The target is a DUF1937 domain-containing protein from a viral metagenome.

Target sequence: MEKTSEITYLASVYFSPDWKVKEHRYNLACQACNFLIRDENIMVFSPIVHWHHVSVRFGIPGDYQTWKEYNGRMIELLSSFTILLTNDWEESKGGADELEYAQLLGKPIKTLKHLKNNKFKLLD

Starting nanobody, numbered sequentially like the target: QVQLVESGGGLVQAGGSLRLSCAASGAISSLFAMTWFRQAPGKEREFVAAVAWRVGSTTYLPSVKGRFTISRDNAKNTVYLQMSSLKPEDTAVYYCGGSLSYSARRVESIDYWGQGTQVTVSS

The two are predicted to dock like this:
């Protein structure tokens, strides 16, 4: 019998043609994961945190089309879906599509709000 | 590389029932969702119901929820739309759509379309 542990899929904005913006978004995702793990005791998977270094090091495109199959399967497998809500969340077409998929799958949806000074608040 | 074929449309009295079928063939392993849309005369295509291709979870247009049921037969690669308590305003051409992306509710997100099947509900 599998031990019950919820693992959330963290959706966050990532892709930009500007590498400095991508690095910033990667770092925010890392900080969000740290908050979820340490302050909320929530197991989390972020495709950005997981793949960013590999993508940059080997030149794998960081765009939605390249990763959608992988990320879609992770959304199917994981227990819930958490939005990292940053000021630029609305720029992410991929994030909106991922949210729609999570809703179709009936996943619990949570929002992790990014606040000033890199603080976070998990909303219901 | 995905082909979709609808069937099951027809003429039915208000309050009646119909079951639409959408048979999928080709490279169907890449689908995330199958969706029914409908288009009434003079109107744009509107979302009716979707099923997650791999998981079977469903979602509905609020006005059809409780009257329509979307389901999937894994063995036949076929999606059904069971329509009951039909109303004249349900009259439309019903289209089956297949999505290679996560978005299943918007017309622009549908990668493959069937030819459509006419449903006419008389009063």
């Amino acid at each position: 019998m599998e031990k019950t542990s919820e693992i959330t899929y963290l959706a966050s904005v990532y892709f930009s043609p500007d590498w400095k913006v991508k690095e910033h978004r990667y770092n925010l995702a890392c900080q969000a994961c740290n908050f979820l793990i340490r302050d909320e005791n929530i197991m989390v998977f972020s495709p950005i945190v997981h793949w960013h270094h590999v993508s940059v090091r080997f030149g794998i495109p960081g765009d939605y089309q390249t990763w959608k199959e992988y990320n879609g399967r992770m959304i199917e497998l994981l227990s819930s879906f958490t939005i990292l809500l940053t000021n630029d969340w609305e720029e992410s077409k991929g994030g909106a599509d991922e949210l729609e998929y999570a809703q179709l799958l009936g996943k619990p949806i949570k929002t992790l709000k990014h606040l000033k000074n890199n603080k976070f608040k998990l909303l219901d | 590389q995905v082909q979709l074929v609808e069937s099951g449309g027809g003429l039915v009295q208000a309050g009646g029932s119909l079951r639409l079928s959408c048979a999928a063939s080709g490279a169907i392993s890449s689908l995330f969702a199958m969706t029914w849309f409908r288009q009434a005369p003079g109107k744009e295509r509107e979302f009716v119901a979707a099923v997650a291709w791999r998981v079977g979870s469903t979602t509905y247009l609020p006005s059809v929820k409780g009257r329509f049921t979307i389901s999937r037969d894994n063995a036949k690669n076929t999606v059904y739309l069971q329509m009951s308590s039909l109303k004249p305003e349900d009259t439309a051409v019903y289209y089956c759509g297949g999505s290679l992306s996560y978005s299943a509710r918007r017309v622009e997100s549908i990668d493959y379309w069937g030819q459509g099947t006419q449903v006419t509900v008389s009063s």

All structures and outcomes here are computed predictions, untested by experiment.

The first mutant carries V55R in the nanobody's CDR2 and scores about level with the starting design. Val55 rests against the target's Glu76 and Leu105. Arginine keeps both contacts and adds a hydrogen bond to the Glu76 backbone, but forms no salt bridge. The extra bonding brings no clear benefit, so the starting design remains the current lead.

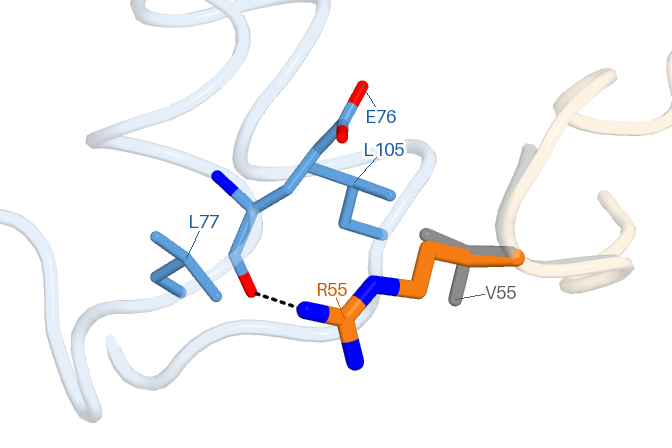
V55R near target Glu76 and Leu105, with the old side chain gray, the new one orange and the target's residues blue. Here and below, any dashes link polar atoms that lie close in one sampled model; only those that persist from model to model count as bonds in the text.

S57F, also in CDR2, comes out behind in the prediction. The nanobody's Ser57 lies against target Leu105 and hydrogen-bonds to its backbone. With phenylalanine, the model cannot place the nanobody reliably. The ring has no hydroxyl to offer the backbone and may be too large for the spot.

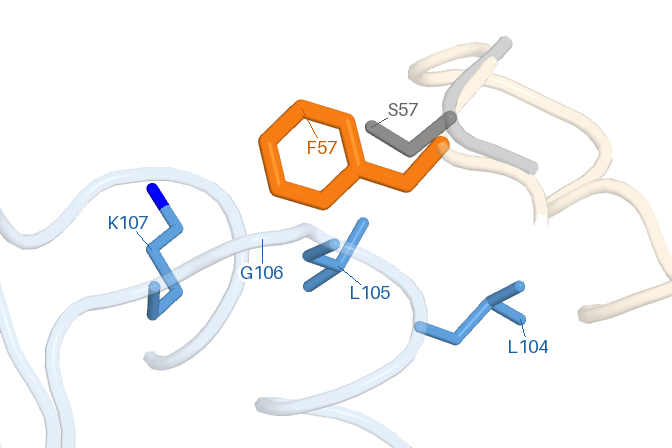
S57F laid onto the earlier design's pose, near target Leu104, Leu105 and Gly106.

Combining A33R in CDR1 with L100P and Y102E in CDR3 sends computed binding down, and the binding mode becomes uncertain. In the current lead, Ala33 only grazes target Leu104, the Leu100 backbone hydrogen-bonds to target Lys68, and Tyr102 sits at the center of the interface. Added charge, proline's backbone constraint or the lost ring could each be responsible.

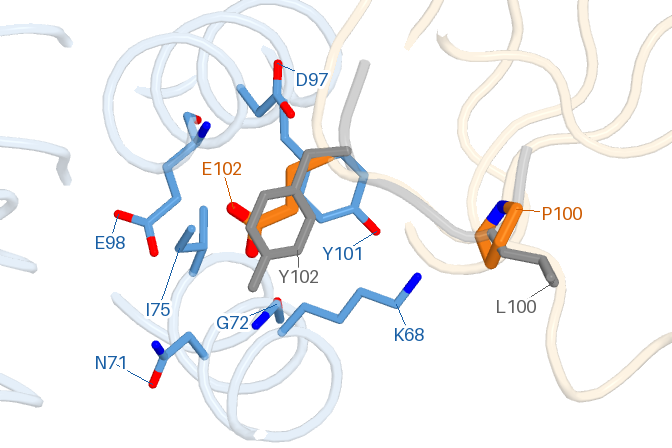
Y102E and L100P laid onto the earlier design's pose, near target Lys68, Gly72, Asp97, Glu98 and Tyr101.

With S57Y, the nanobody is less likely to bind, by the model, and again has no dependable placement. Tyrosine has a hydroxyl, but holds it much farther out than serine does. Since both aromatic replacements lose ground, this site beside target Leu105 probably suits a short polar side chain better than a ring.

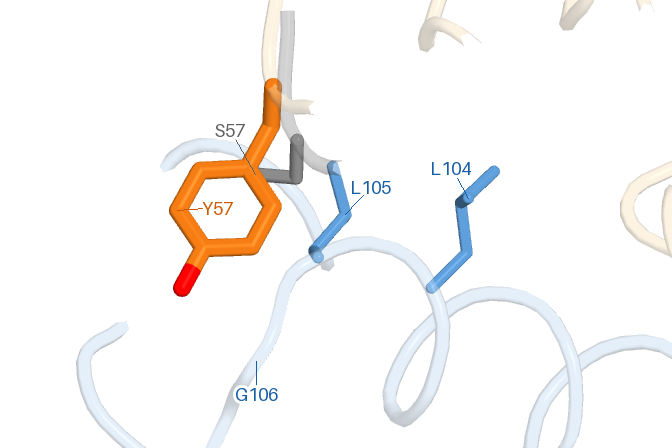
S57Y near target Leu104, Leu105 and Gly106.

A mutant joining A52L and V55N in CDR2 with Y102F scores below the current lead, and its position on the target is unresolved. Leucine adds bulk where Ala52 already touches target Leu104, and asparagine puts a polar group where Val55 meets target Leu105. Phenylalanine removes the hydroxyl of the nanobody's Tyr102. Their separate effects are unknown.

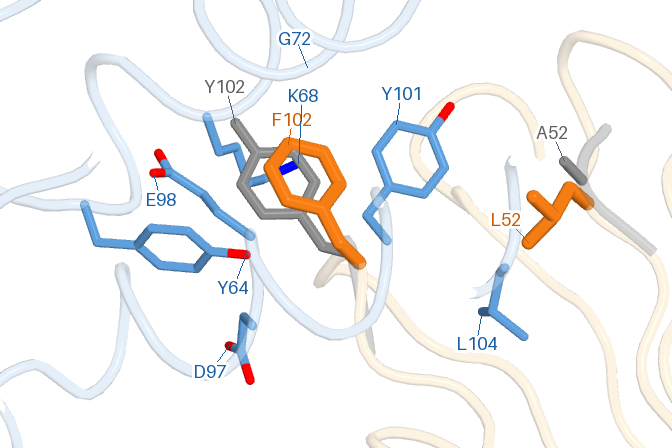
Y102F and A52L among target Tyr64, Lys68, Glu98, Tyr101 and Leu104.

Y102E on its own comes out behind in the prediction, leaving no trustworthy pose. The nanobody's Tyr102 nestles among the target's Tyr64, Lys68, Asn71, Gly72, Asp97, Glu98 and Tyr101, and hydrogen-bonds to the backbone at Tyr64, Lys68 and Gly72. Glutamate probably fills this space poorly while bringing negative charge close to the acidic Asp97 and Glu98.

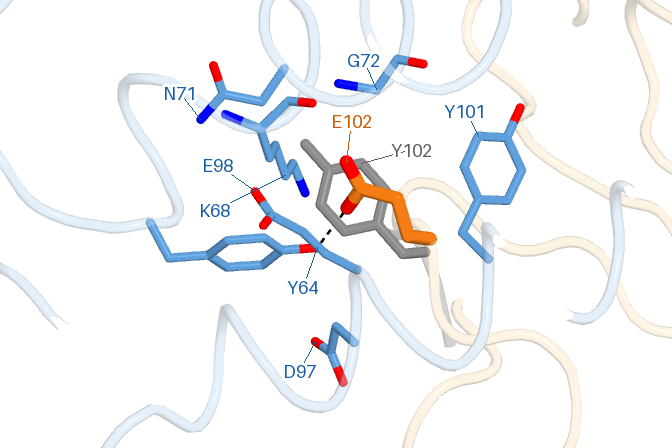
Y102E among target Tyr64, Lys68, Gly72, Asp97, Glu98 and Tyr101.

When L100S and S101N are made together in CDR3, the modelled interface improves. Ser100 keeps the backbone hydrogen bond to target Lys68, so that bond does not need leucine. Ser101 scarcely reached the target, whereas the longer Asn101 hydrogen-bonds to Lys68. This may outweigh the lost packing of the nanobody's Arg105 against target Glu100, although neither replacement is tested alone. The mutant becomes the current lead.

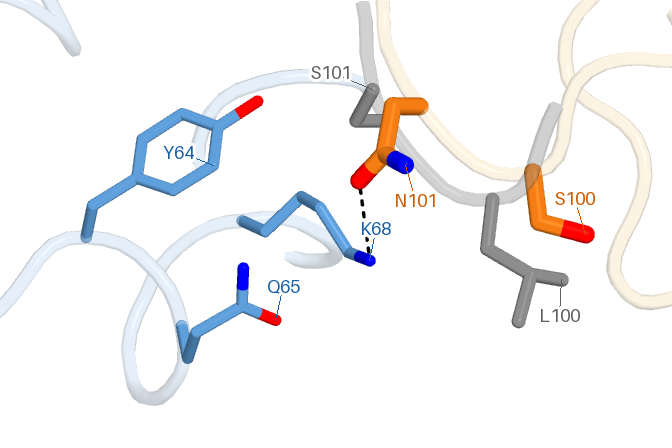
S101N and L100S near target Tyr64, Gln65 and Lys68.

A104Y, farther along CDR3, raises computed binding. Alanine offered a backbone hydrogen bond to target Glu100. Tyrosine preserves it and lays its ring against Glu100 and the target's Leu104, probably covering nonpolar surface that a methyl group could not. The nanobody's Ser57 also gains a hydrogen bond to the target's Leu104 backbone, and its Tyr102 and Ser103 gain hydrogen bonding to target Tyr64 and Asp97, respectively. A104Y is carried forward in the current lead.

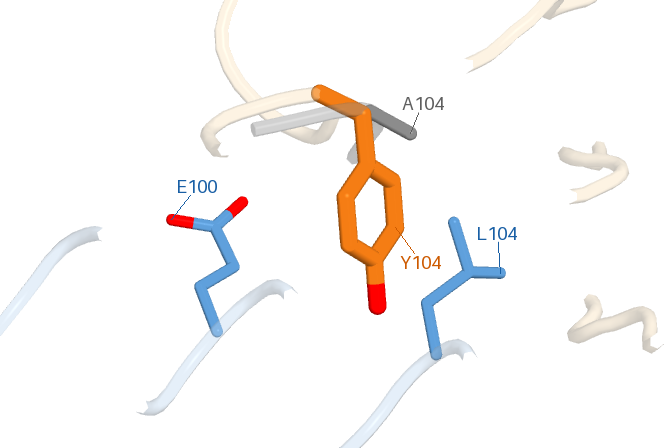
A104Y beside target Glu100 and Leu104.

Pairing R54Y in CDR2 with N101Y drops the score far below the current lead's, and the model settles on no convincing complex. Arg54 makes a salt bridge with target Glu76, despite lying near the like-charged target Arg73. Asn101 touches target Tyr64 and hydrogen-bonds to Gln65 and Lys68. Tyrosines lack the charge and the compact amide behind these interactions, and either loss could matter.

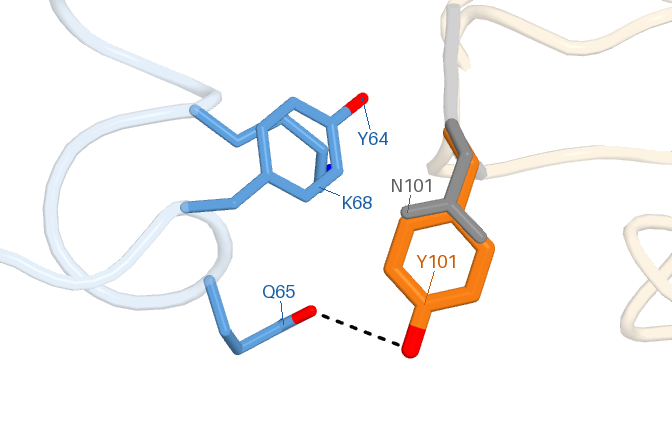
N101Y near target Tyr64, Gln65 and Lys68.

S30E in CDR1, together with Y104H, leaves computed binding essentially unchanged. Neither serine nor glutamate at nanobody position 30 engages the target consistently. Histidine keeps the backbone bond to target Glu100 and the packing against Glu100 and Leu104, suggesting that another flat ring can serve here. The nanobody's Ser103 loses its bond to target Asp97, and the current lead stays as it is.

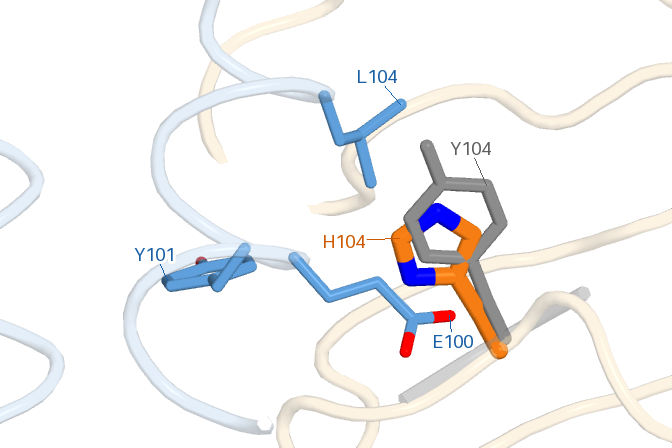
Y104H near target Glu100, Tyr101 and Leu104.

With F32L in CDR1, V51I in CDR2 and N101L, the modelled interface deteriorates sharply and the pose is left in doubt. The nanobody's Phe32 leans on target Lys68 and Tyr101, while Val51 only brushes target Leu104. Leucines replace both the Phe32 ring and the hydrogen-bonding amide of Asn101, which seems more consequential than lengthening Val51, though the effects cannot be separated.

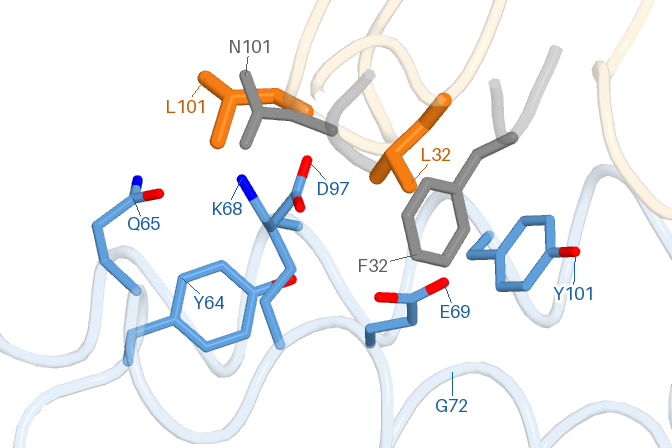
N101L and F32L near target Tyr64, Gln65, Lys68 and Tyr101.

The combination of S30G, R54G and S57R is much less likely to bind, by the model, which finds no reliable arrangement for it. The nanobody's Ser30 has no lasting contact to lose. Glycine at 54, however, cannot form the salt bridge with target Glu76, and arginine at 57 displaces the serine that bonds to the target's Leu104 backbone. These CDR2 replacements are the likelier causes.

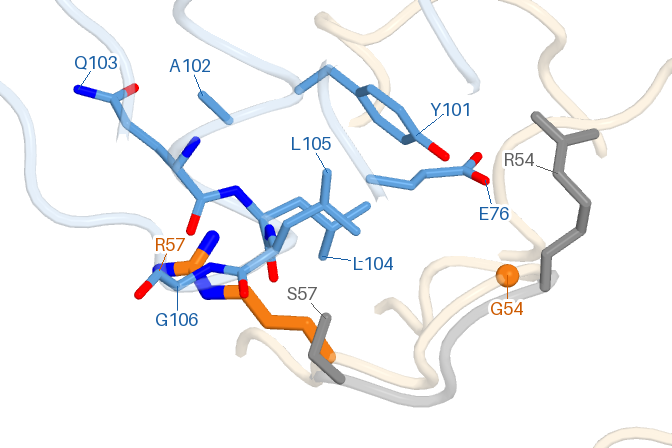
S57R and R54G laid onto the earlier design's pose, near target Glu76, Leu104 and Leu105.

V51I, S57R and Y104A together come out far behind in the prediction. On the nanobody, Ile51 makes no consistent contact, and Arg57 still touches target Leu105 but lacks serine's hydrogen bond. Ala104 hardly reaches target Glu100 or Leu104, and the neighboring Arg105 loses its backbone bond to Glu100. Both CDR2 and CDR3 thus give up contacts with the same target helix.

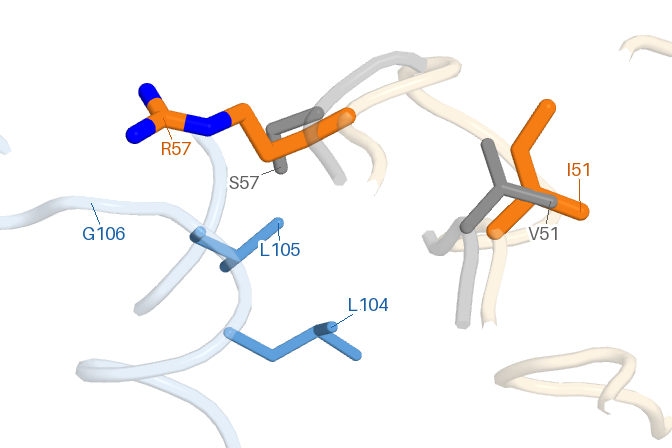
S57R and V51I near target Leu104, Leu105 and Gly106.

Computed binding falls steeply for F32E with Y104L. The nanobody's Glu32 forms salt bridges with target Lys68 and Arg73, but gives up phenylalanine's packing on Lys68 and Tyr101. Leucine at nanobody position 104 keeps the backbone bond to target Glu100 without the ring's packing. Elsewhere, the nanobody's Tyr102 and Ser103 gain hydrogen bonds while Val55, Ser57 and Asn101 lose contacts. The new polar interactions apparently cannot make up for what is lost.

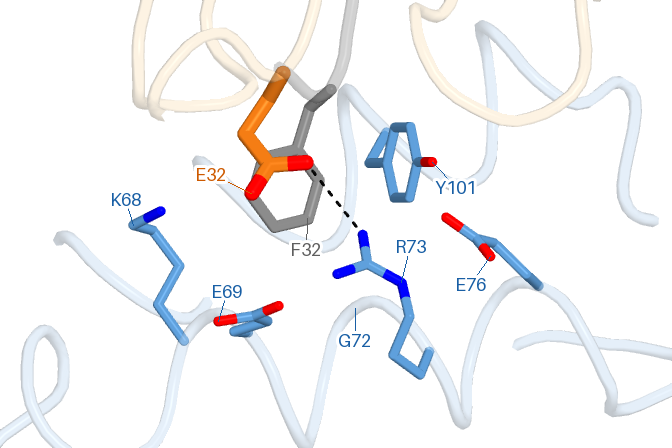
F32E near target Lys68, Glu69, Arg73 and Tyr101.

The mutant with V55T, Y104A and R105L scores far below the current lead. Threonine, similar in shape to valine, retains the contacts with target Glu76 and Leu105. In CDR3, the new alanine and leucine make only glancing contact, and their backbone bonds to target Glu100 disappear. The nanobody's Arg106 gains a salt bridge with target Asp97, but this seems too little to offset the loosened loop.

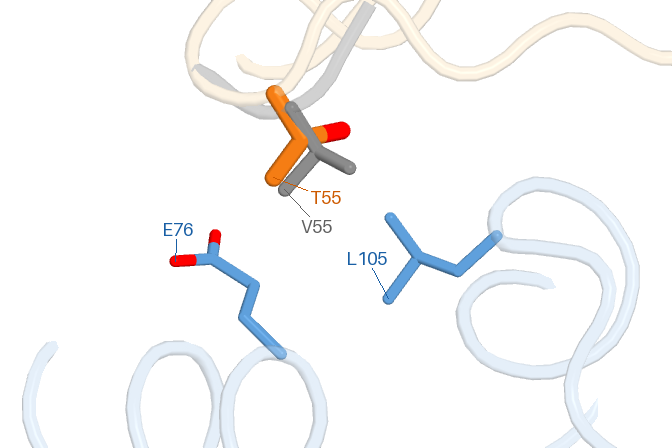
V55T beside target Glu76 and Leu105.

I28T in CDR1, T59I in CDR2 and D111S in CDR3 together come out ahead in the prediction. Only position 59 steadily touches the target, and isoleucine is a more hydrophobic partner than threonine for target Leu104. The nanobody's Tyr104 gains a hydrogen bond to the target's Glu100 backbone, while Ser103 loses its bond to Asp97. D111S also removes a negative charge, which might help against an acidic surface. The contacts do not establish which replacement helps, and all three pass into the current lead.

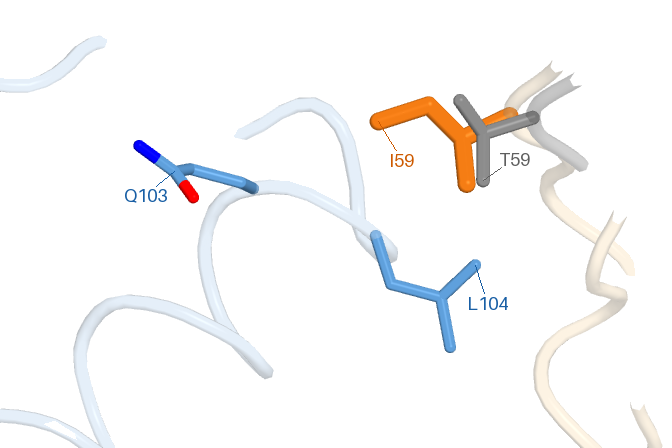
T59I near target Gln103 and Leu104.

Under N101S and Y104A, which restore two starting residues, the modelled interface deteriorates markedly. Serine falls short of asparagine's packing on target Tyr64 and its bond to Lys68, and alanine makes little contact with target Glu100 or Leu104. The nanobody's Arg105 trades its backbone bond to Glu100 for a salt bridge, and Tyr102 loses backbone bonding to Tyr64. The result supports keeping Asn101 and Tyr104 as a pair.

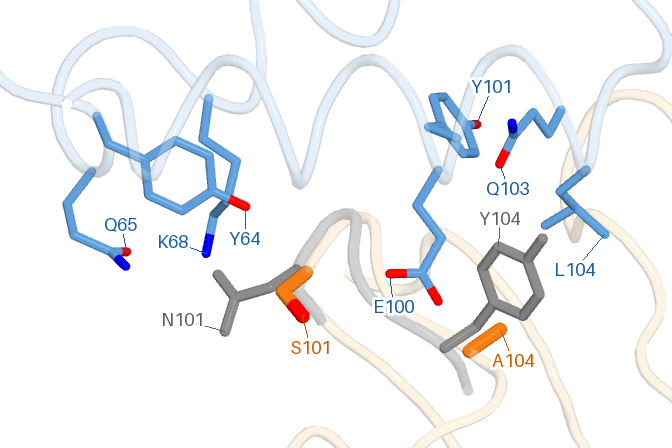
Y104A and N101S near target Tyr64, Lys68, Glu100 and Leu104.

The best design carries I28T, T59I, L100S, S101N, A104Y and D111S. It comes out far ahead of the start in the prediction, with a confidently modelled interface.

Final nanobody sequence: QVQLVESGGGLVQAGGSLRLSCAASGATSSLFAMTWFRQAPGKEREFVAAVAWRVGSTIYLPSVKGRFTISRDNAKNTVYLQMSSLKPEDTAVYYCGGSSNYSYRRVESISYWGQGTQVTVSS

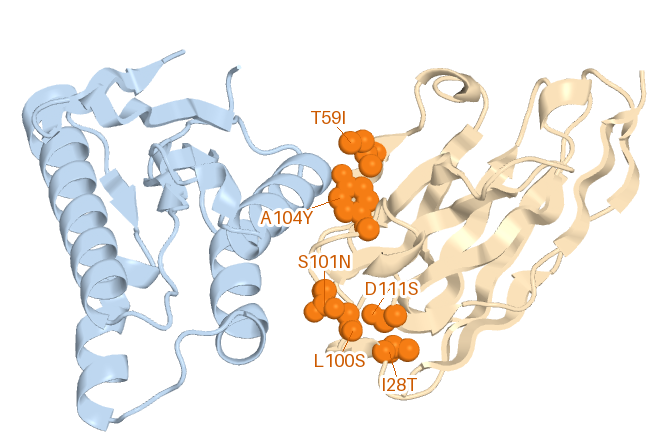
The final complex, with the target pale blue, the nanobody pale orange and the side chains that differ from the start as orange spheres.

On this target, the predictions favor a CDR3 that spans the helical stretches from Tyr64 to Glu76 and from Asp97 to Leu105. Tyrosine at nanobody position 102 provides the central packing and hydrogen bonds. Position 104 does best with a ring against target Glu100 and Leu104, preferably tyrosine, with histidine apparently tolerated. Asparagine at 101 reaches target Lys68, while the nanobody's Ser103, Arg105 and Arg106 supply polar contacts to target Glu100 and Asp97.

Around this core, the favored design keeps Phe32 against target Lys68 and Tyr101, and Arg54 paired with target Glu69 and Glu76. Its Ala52, Val55 and Ile59 cover the target's Leu104 and Leu105, with a small serine at 57 bonding to the backbone there. Much of this support comes from combined replacements and is correspondingly less certain.

The predictions argue most directly against aromatic bulk at nanobody position 57, glutamate at 102 and a return to alanine at 104. They also caution against giving up ring packing for salt bridges, since every mutant that gains such a bridge while losing a ring falls far behind.